# A nanobody against the basic tail-end surface of a DNA-binding protein

The binder covers a patch close to the end of the target chain, formed by helices and a closing loop. Lysines and arginines make much of it positively charged, while a methionine, a tyrosine and a leucine offer greasier footholds. The target is the Hin recombinational enhancer-binding protein from Moraxellaceae, a bacterial DNA-binding protein, and the binder is a nanobody. No experiment stands behind what follows: structures and binding effects alike were computed by a model.

Target sequence: MSITPANADPTAVTQTTAAPNPASAHHAFHADLPSLSEHVAIVVQQYLDTLGDEPASDLYALMLSQLEQPLLQVLLAHTRGNQSQVAAMLGINRGTLRKKLKMYGLLK

Starting nanobody: EVQLQASGGGLVQAGGSLRLSCAASRSISDFDVMGWYRQAPGKQRELVASIQGDGGTFYPDSVKGRFAISRDNAENTVYLQMNSLKPEDTAVYYCNTIDEDDEEFWGQGTQVTVSS

Predicted structure:
Amino acid sequence: MSITPANADPTAVTQTTAAPNPASAHHAFHADLPSLSEHVAIVVQQYLDTLGDEPASDLYALMLSQLEQPLLQVLLAHTRGNQSQVAAMLGINRGTLRKKLKMYGLLK
Amino acid sequence: EVQLQASGGGLVQAGGSLRLSCAASRSISDFDVMGWYRQAPGKQRELVASIQGDGGTFYPDSVKGRFAISRDNAENTVYLQMNSLKPEDTAVYYCNTIDEDDEEFWGQGTQVTVSS
């Protein structure tokens, strides 16, 4: 029997201590965290469970603001307020970015 | 040129309500985002509510559940309903918009004073 600790050690994926390299930065949410999509599913399910039989309203706007606001704040900090660079990183035009910034009170 | 006229401020006791109005000099369907801001003495101006042309709204945590923004395109007016007012809501309130050409317009302020 070959010893395969890496195959038998599920924590190797969830407890990676190596610093992520730039080429794999989109994989580096800390080794033991769910992916972004998995987090969204968990949070939405918990929200629905808390509602019980109450109808959900404005769920799309609620979820979108919870994503967009921190995303924009981090990118603004990273670029030191360079809106053209933030727009390029997000793949949206600058006008669209500025309207989103206005929505969240982040437009100077 | 666009003019924005904010009104409806005044003195109210804590726990009370006020409704602010922001009338625009032309159709507000030309504006992509409209918002209400406030500035207390010695503090930076802060957003308290915003609304997109499609009706989507945003509120910071400090006012969420107490303030409601709405728009009436037929009357070219944006409203801010403020409920459960607290002394810390005391400020000059301004309405503002950004149009489709990315140009920003500000209204005159209206004073809101919440007494304890």

Numbering runs sequentially along each chain. In the starting model, the binder's acids faced the target's basic residues: Asp32 paired with Lys99, Asp102 with Arg94 and Arg98, and Glu104 with Lys102. Ser50 hydrogen-bonded to the backbone of Met103, and Phe58 lay over Gln69, Met103 and Tyr104. Val33, Tyr37, Leu47, Gln52, Asn96 and Ile98 filled in around them. This design was the first incumbent.

## Trial 1: tyrosine for Asp32, glycine for Ser50

The first mutations put tyrosine in place of Asp32, in CDR1, and glycine in place of Ser50, in CDR2. Asp32 packed against the target's Lys99 and formed a salt bridge with it; Ser50 touched Met103 and hydrogen-bonded to its backbone.

Scored by the model, the pair gave a predicted loss, and the incumbent stayed. Neither new side chain was placed with confidence. Losing a negative charge opposite a lysine, along with a polar side chain, probably hurt.

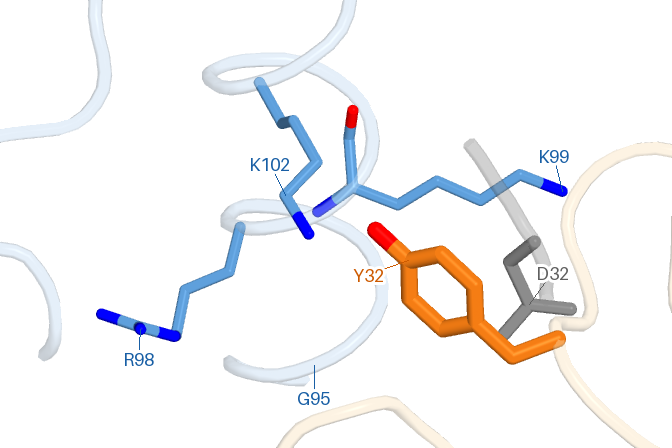
Close-up of tyrosine in place of the binder's Asp32, with target residues Gly95, Arg98, Lys99 and Lys102; the old side chain is gray, the new one orange and the target blue. Throughout, dashed lines are the polar contacts of just the one model drawn; a bond that most other predictions lack is treated as absent in the text.

## Trial 2: serine for Asp30, tyrosine for Phe58

Serine replaced Asp30, a CDR1 residue with no steady target contact, and tyrosine replaced Phe58, the CDR2 aromatic lying over Gln69, Met103 and Tyr104.

With both mutations in the binder, it was likely a poorer one than the incumbent, which was kept. The model did not settle either side chain, so the contacts leave the predicted loss unexplained.

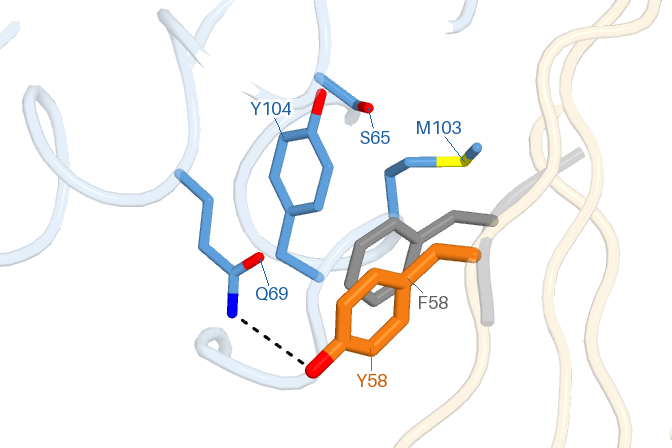
Close-up of tyrosine in place of the binder's Phe58, with target residues Ser65, Gln69, Met103 and Tyr104.

## Trial 3: glycine for Ser50, tryptophan for Phe58

Glycine again took the place of Ser50, with its hydrogen bond to the Met103 backbone, this time alongside tryptophan in place of Phe58 on the Gln69, Met103 and Tyr104 surface.

The binding verdict for the pair was worsened, by prediction, and the incumbent stayed. Both new positions were modelled without confidence. Glycine has no side chain to make the serine's hydrogen bond, which may account for part of the loss.

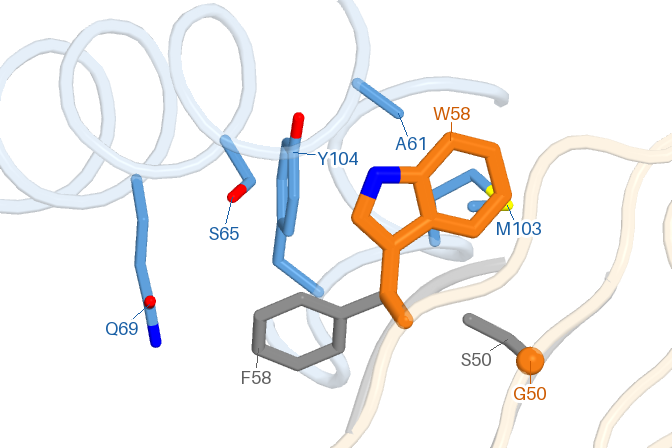
Close-up of tryptophan for Phe58 and glycine for Ser50, laid onto the earlier design's pose, with target residues Ala61, Ser65, Gln69, Met103 and Tyr104.

## Trial 4: arginine for Gln52, tryptophan for Phe58

Arginine replaced Gln52, a CDR2 residue resting on Met103, and tryptophan once more replaced Phe58.

Scored together, these mutations drew a verdict of predicted loss, and the incumbent held. Again no reliable placement emerged for either residue. An added positive charge is a doubtful choice beside so basic a surface, though the tryptophan could equally be to blame.

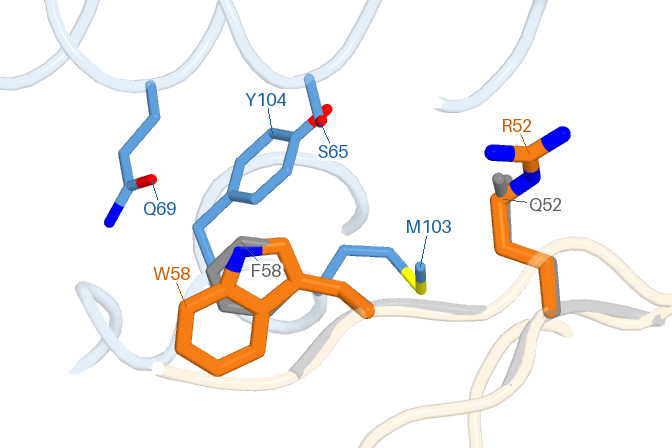
Close-up of tryptophan for Phe58 and arginine for Gln52, laid onto the earlier design's pose, with target residues Ser65, Gln69, Met103 and Tyr104.

## Trial 5: aspartate for Gly56, valine for Glu104

Aspartate replaced Gly56, which only grazed Met103 from CDR2, and valine replaced Glu104, the CDR3 acid in a salt bridge with Lys102.

This version was likely a poorer binder than the incumbent, which remained in place. The model was unsure where either new residue sat. Valine carries no charge to pair with Lys102, a plausible cost, but the two mutations were not separated.

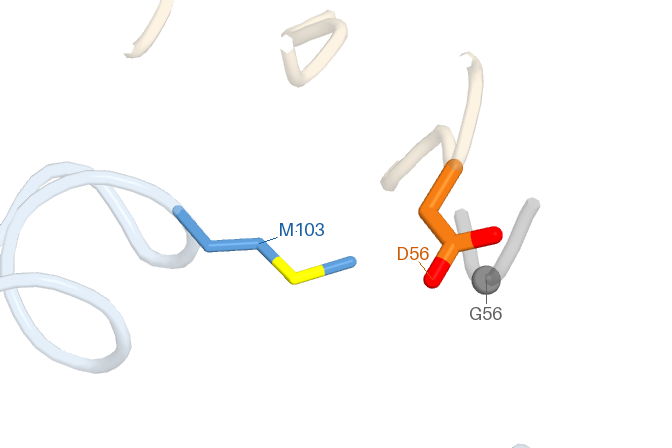
Close-up of aspartate in place of the binder's Gly56, with target residue Met103.

## Trial 6: asparagine for Gly56, tryptophan for Ile98

Gly56, still just grazing Met103, became asparagine. In CDR3, tryptophan replaced Ile98, which packed on Lys102.

Binding verdict for the pair: improved, and by a large predicted margin. The double mutant became the incumbent. Trp98 packed on both Lys102 and Leu107, while Asn56 touched Met103 no more than glycine had. Asp102 gained a salt bridge with Lys102, although Asp32 and Val33 lost their packing on Lys99 and Tyr37 its hydrogen bond to Lys102. The wide aromatic at 98 is the likelier source of the gain, but no trial isolated it.

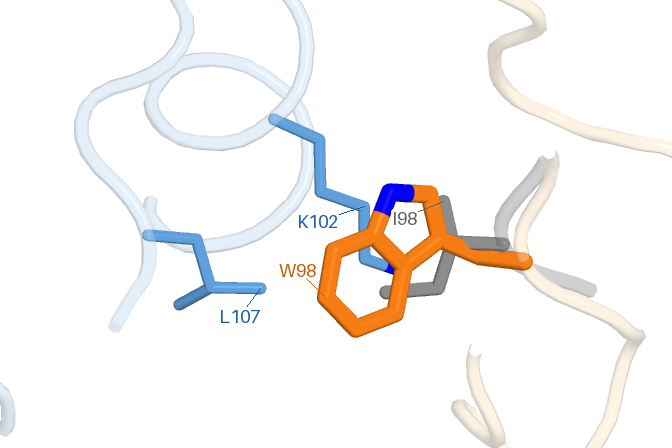
Close-up of tryptophan in place of the binder's Ile98, with the old binder laid onto the new pose and target residues Lys102 and Leu107.

## Trial 7: tyrosine for Val33, tryptophan for Asp102

Tyrosine replaced Val33, a small CDR1 residue packed on Lys102, and tryptophan replaced Asp102, the CDR3 acid now bridging Arg98 and Lys102.

Scored as a pair, they gave a large predicted loss, and the incumbent stayed. Neither aromatic was confidently placed. Removing an acid that faced two basic residues is a likely contributor.

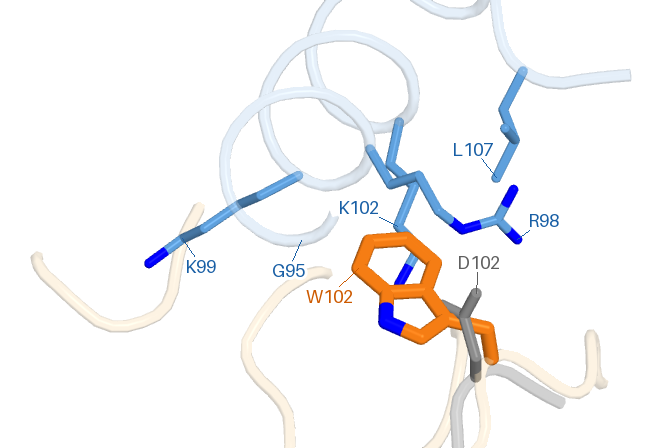
Close-up of tryptophan in place of the binder's Asp102, laid onto the earlier design's pose, with target residues Gly95, Arg98, Lys99, Lys102 and Leu107.

## Trial 8: isoleucine for Val33, asparagine for Trp98

Isoleucine replaced Val33, on Lys102, and asparagine replaced Trp98, on Lys102 and Leu107.

The result was likely a poorer binder than the incumbent, which was retained. Here the whole modelled pose shifted: Ile33 moved onto Arg94 and Arg98, Asn98 hydrogen-bonded to Arg94, Gln52 came away from Lys99 and Phe58 from Ser65. Small, polar asparagine probably could not replace the tryptophan's broad packing.

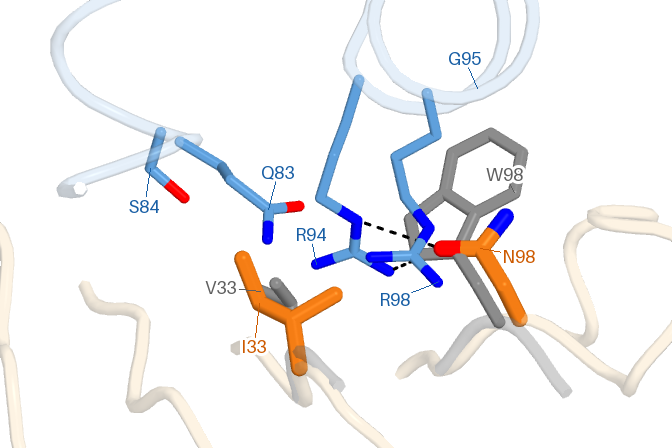
Close-up of isoleucine for Val33 and asparagine for Trp98, with the old binder laid onto the new pose and target residues Gln83, Ser84, Arg94, Gly95 and Arg98.

## Trial 9: methionine for Asn56, threonine for Phe58

Methionine replaced Asn56, at the edge of Met103, and threonine replaced Phe58, which in the incumbent covered Ser65, Gln69, Met103 and Tyr104.

The binding verdict was worsened, with a large predicted drop, so the incumbent stood. Both side chains were left without a dependable position. Threonine is much smaller than phenylalanine and presumably covered less of that surface.

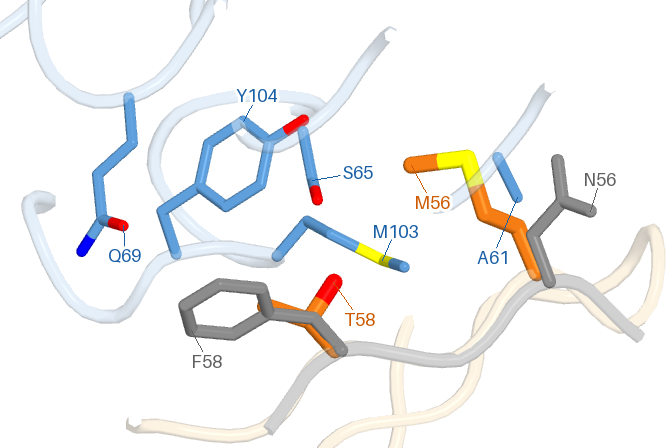
Close-up of threonine for Phe58 and methionine for Asn56, laid onto the earlier design's pose, with target residues Ala61, Ser65, Gln69, Met103 and Tyr104.

## Trial 10: serine for Asp32, serine for Trp98

Serine went in at two places: for Asp32, by now in only slight contact with Lys99, and for Trp98, packed on Lys102 and Leu107.

Verdict on the scored pair: a large predicted loss, with the incumbent unchanged. Neither serine had a trustworthy placement. The exchange gave up both a charge and a large aromatic, and either could have mattered.

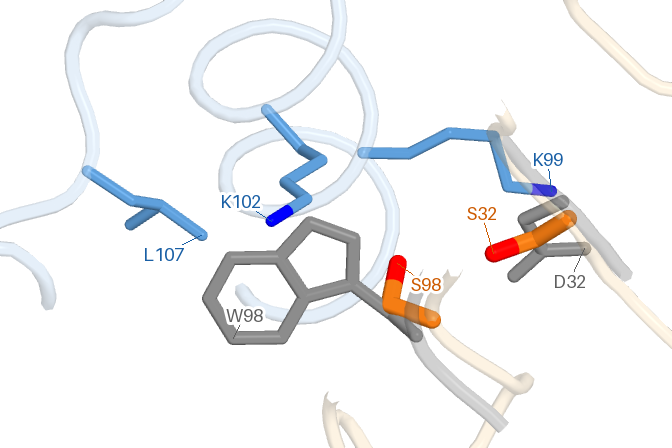
Close-up of serine for Trp98 and serine for Asp32 in the binder, with target residues Lys99, Lys102 and Leu107.

## Trial 11: leucine for Asp32, leucine for Phe58

Leucine likewise entered twice, for Asp32 near Lys99 and for Phe58 over Ser65, Gln69, Met103 and Tyr104.

With both leucines, the nanobody was likely a far poorer binder than the incumbent, which was kept. The model could not pin down either one. Leucine is greasy but neither charged nor aromatic, so it probably replaced neither original well.

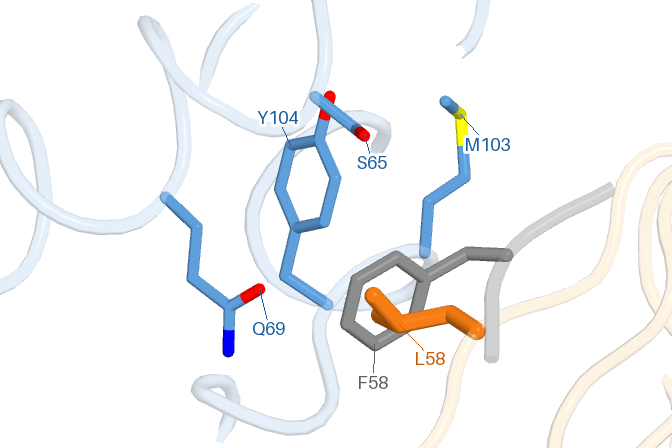
Close-up of leucine in place of the binder's Phe58, with target residues Ser65, Gln69, Met103 and Tyr104.

## Trial 12: serine for Thr57, isoleucine for Phe58

Serine replaced Thr57, a CDR2 residue brushing Met103, and isoleucine replaced Phe58 on its four-residue surface.

The binding verdict was worsened, a plain predicted loss, and the incumbent remained. Ser57 brushed Met103 just as threonine had. Ile58 still packed on Met103 and Tyr104 but no longer on Ser65 or Gln69, consistent with a smaller side chain covering less.

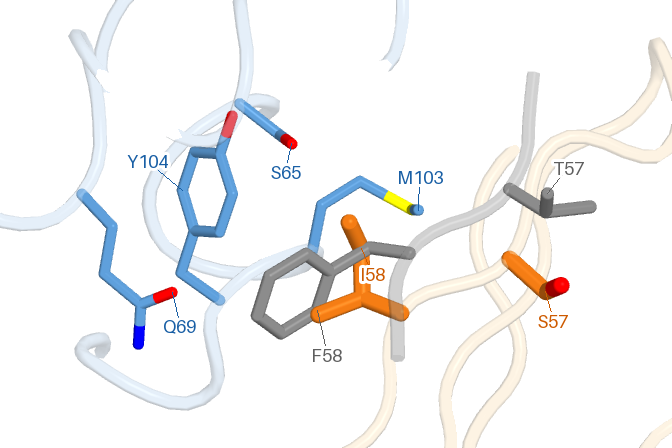
Close-up of isoleucine for Phe58 and serine for Thr57, with target residues Ser65, Gln69, Met103 and Tyr104.

## Trial 13: valine for Ser50, glutamate for Trp98

Valine replaced Ser50, which held the Met103 backbone, and glutamate replaced Trp98, on Lys102 and Leu107.

The pair scored as a large predicted loss, leaving the incumbent in place. Both residues lacked a confident position. Valine's side chain cannot form the serine's hydrogen bond, and a negative charge near Lys102 evidently did not make up for the two changes.

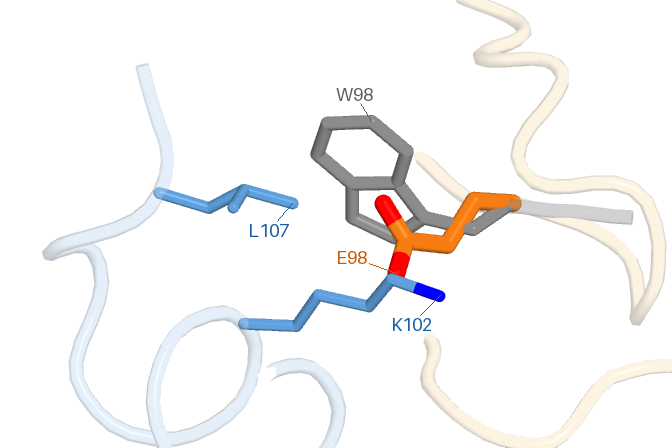
Close-up of glutamate in place of the binder's Trp98, laid onto the earlier design's pose, with target residues Lys102 and Leu107.

## Trial 14: isoleucine for Val33, aspartate for Trp98

Isoleucine again replaced Val33, on Lys102, now with aspartate in place of Trp98.

This was likely a far poorer binder than the incumbent, which stayed. The placement of both side chains was uncertain. Aspartate is small and charged, and probably gave up the packing that tryptophan had on Leu107.

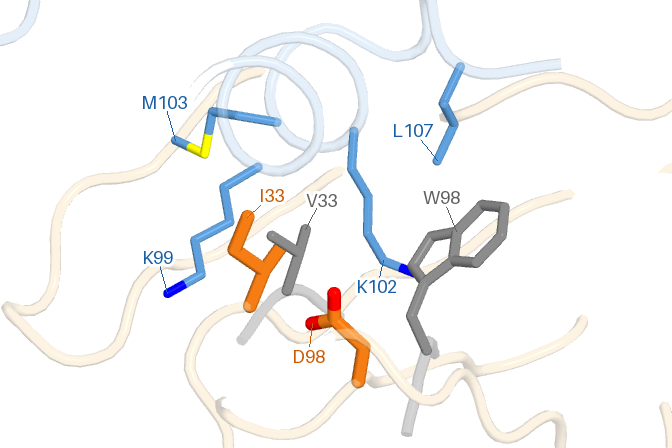
Close-up of isoleucine for Val33 and aspartate for Trp98, with target residues Lys99, Lys102, Met103 and Leu107.

## Trial 15: tyrosine for Val33, methionine for Trp98

Tyrosine returned in place of Val33, paired with methionine in place of Trp98, the residue spanning Lys102 and Leu107.

Binding verdict: worsened, again by a large predicted margin, and the incumbent held. The model offered no firm position for either. Methionine is greasy but lacks an aromatic ring, which may be what was missed, unless the bulkier residue at 33 was at fault.

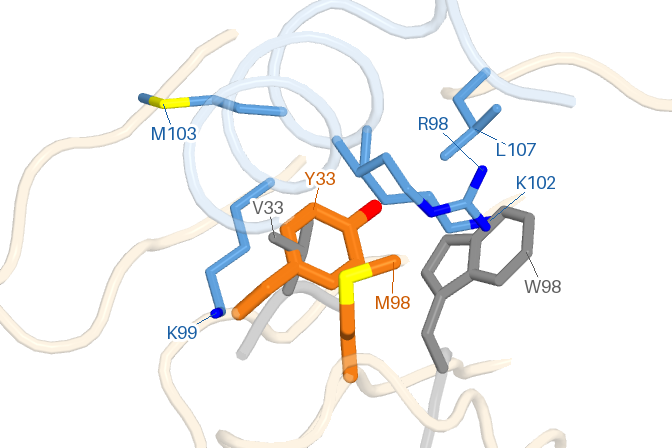
Close-up of tyrosine for Val33 and methionine for Trp98, with target residues Arg98, Lys99, Lys102, Met103 and Leu107.

## Trial 16: glutamate for Gly53

A single mutation put glutamate in place of Gly53, a CDR2 residue with no steady target contact.

Scored alone, it gave a plain predicted gain and became the incumbent. Glu53 formed a salt bridge with Lys99, and Asp32 gained one with Lys102. Opposite charges meeting across the interface are the natural explanation.

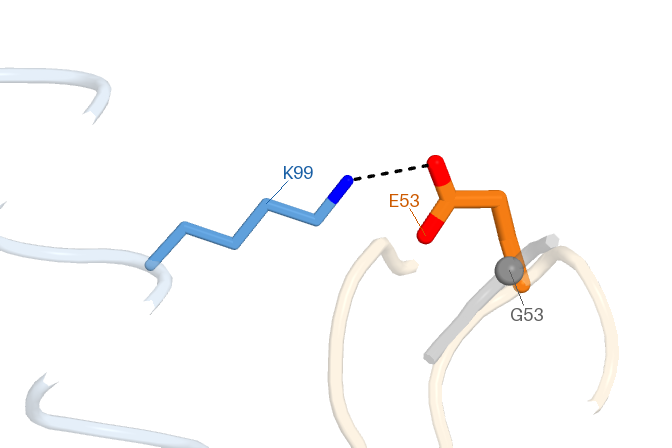
Close-up of glutamate in place of the binder's Gly53, with target residue Lys99.

## Trial 17: tyrosine for Phe58, arginine for Asn96

Tyrosine replaced Phe58, over Ser65, Gln69, Met103 and Tyr104, and arginine replaced Asn96, a CDR3 residue then without steady target contact.

The double mutant was likely a better binder than the incumbent and took its place. Tyr58 kept Ser65, Met103 and Tyr104 but lost Gln69; Arg96 hydrogen-bonded to the backbone of Leu107. That new bond may explain the predicted gain, though the tyrosine's share is unknown.

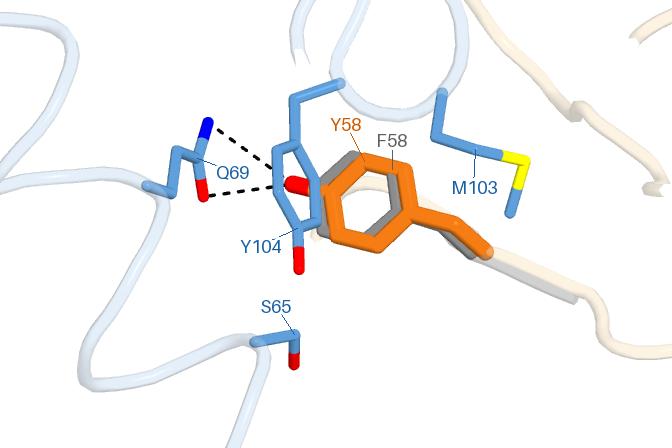
Close-up of tyrosine in place of the binder's Phe58, with target residues Ser65, Gln69, Met103 and Tyr104.

## Trial 18: leucine for Met34, lysine for Glu100

Leucine replaced Met34, in CDR1, and lysine replaced Glu100, in CDR3. Neither original had a steady target contact.

The binding verdict was steady: about equal by prediction, so the incumbent was kept. The new residues made no steady contact either, and although Tyr37 gained packing on Gly105, the estimate barely moved. Positions that do not touch the target had little to offer here.

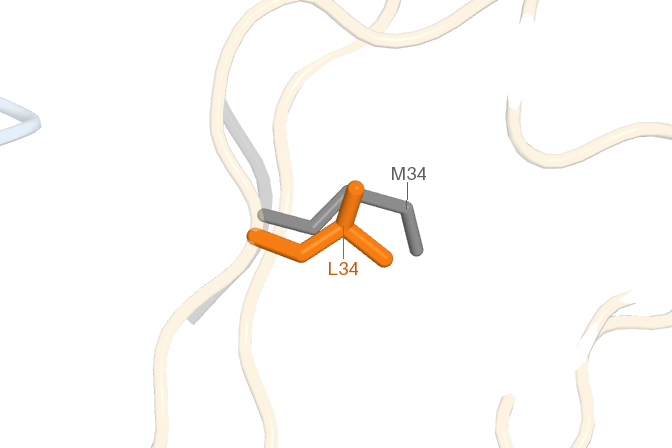
Close-up of leucine in place of the binder's Met34, with no target residue close enough to be drawn.

## The best design overall

The best design was the one from trial 17. It carried glutamate at 53, asparagine at 56, tyrosine at 58, arginine at 96 and tryptophan at 98, and was predicted to bind far better than the start. The model was moderately confident in its interface.

Final nanobody: EVQLQASGGGLVQAGGSLRLSCAASRSISDFDVMGWYRQAPGKQRELVASIQEDGNTYYPDSVKGRFAISRDNAENTVYLQMNSLKPEDTAVYYCRTWDEDDEEFWGQGTQVTVSS

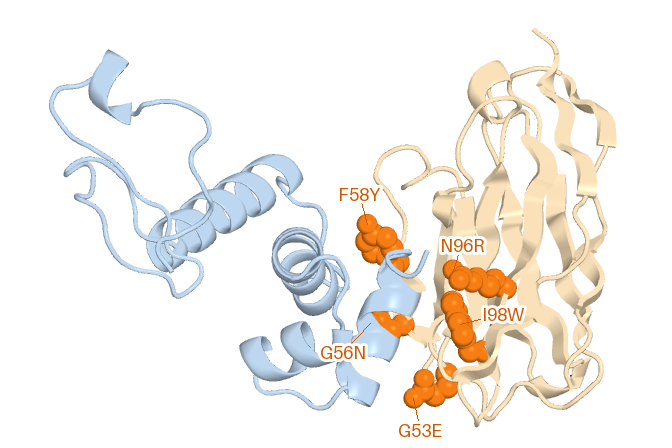
The whole final complex, target pale blue and binder pale orange, with the side chains that differ from the start as orange spheres.

## What this target wants from a binder

The predictions favored acids facing the target's basic residues. Glu53, opposite Lys99, is the clearest case, because it was tested alone. Asp32 and Asp102 fit the same pattern: every replacement tried at either lowered the prediction, though always with a second mutation present.

Position 98 favored a large aromatic. Tryptophan there reached Lys102 and Leu107, and asparagine, serine, glutamate, aspartate and methionine all came with losses. An acid was no substitute, even beside a lysine.

Position 58 also favored an aromatic, within limits. Phenylalanine and tyrosine both served in incumbents, although tyrosine had also appeared in a losing pair. Tryptophan, threonine, leucine and isoleucine appeared only in losing ones.

Ser50 is best left as a small residue able to hydrogen-bond to the Met103 backbone, since glycine and valine both accompanied losses. Val33 is best left small, and arginine at 96 is worth keeping for its bond to the Leu107 backbone. What to avoid, on this evidence, is stripping acids from the basic patch, trimming the aromatics at 58 and 98, and expecting much from positions that never reach the target. Most of these mutations were tried in pairs, so testing them singly would be the most useful next step.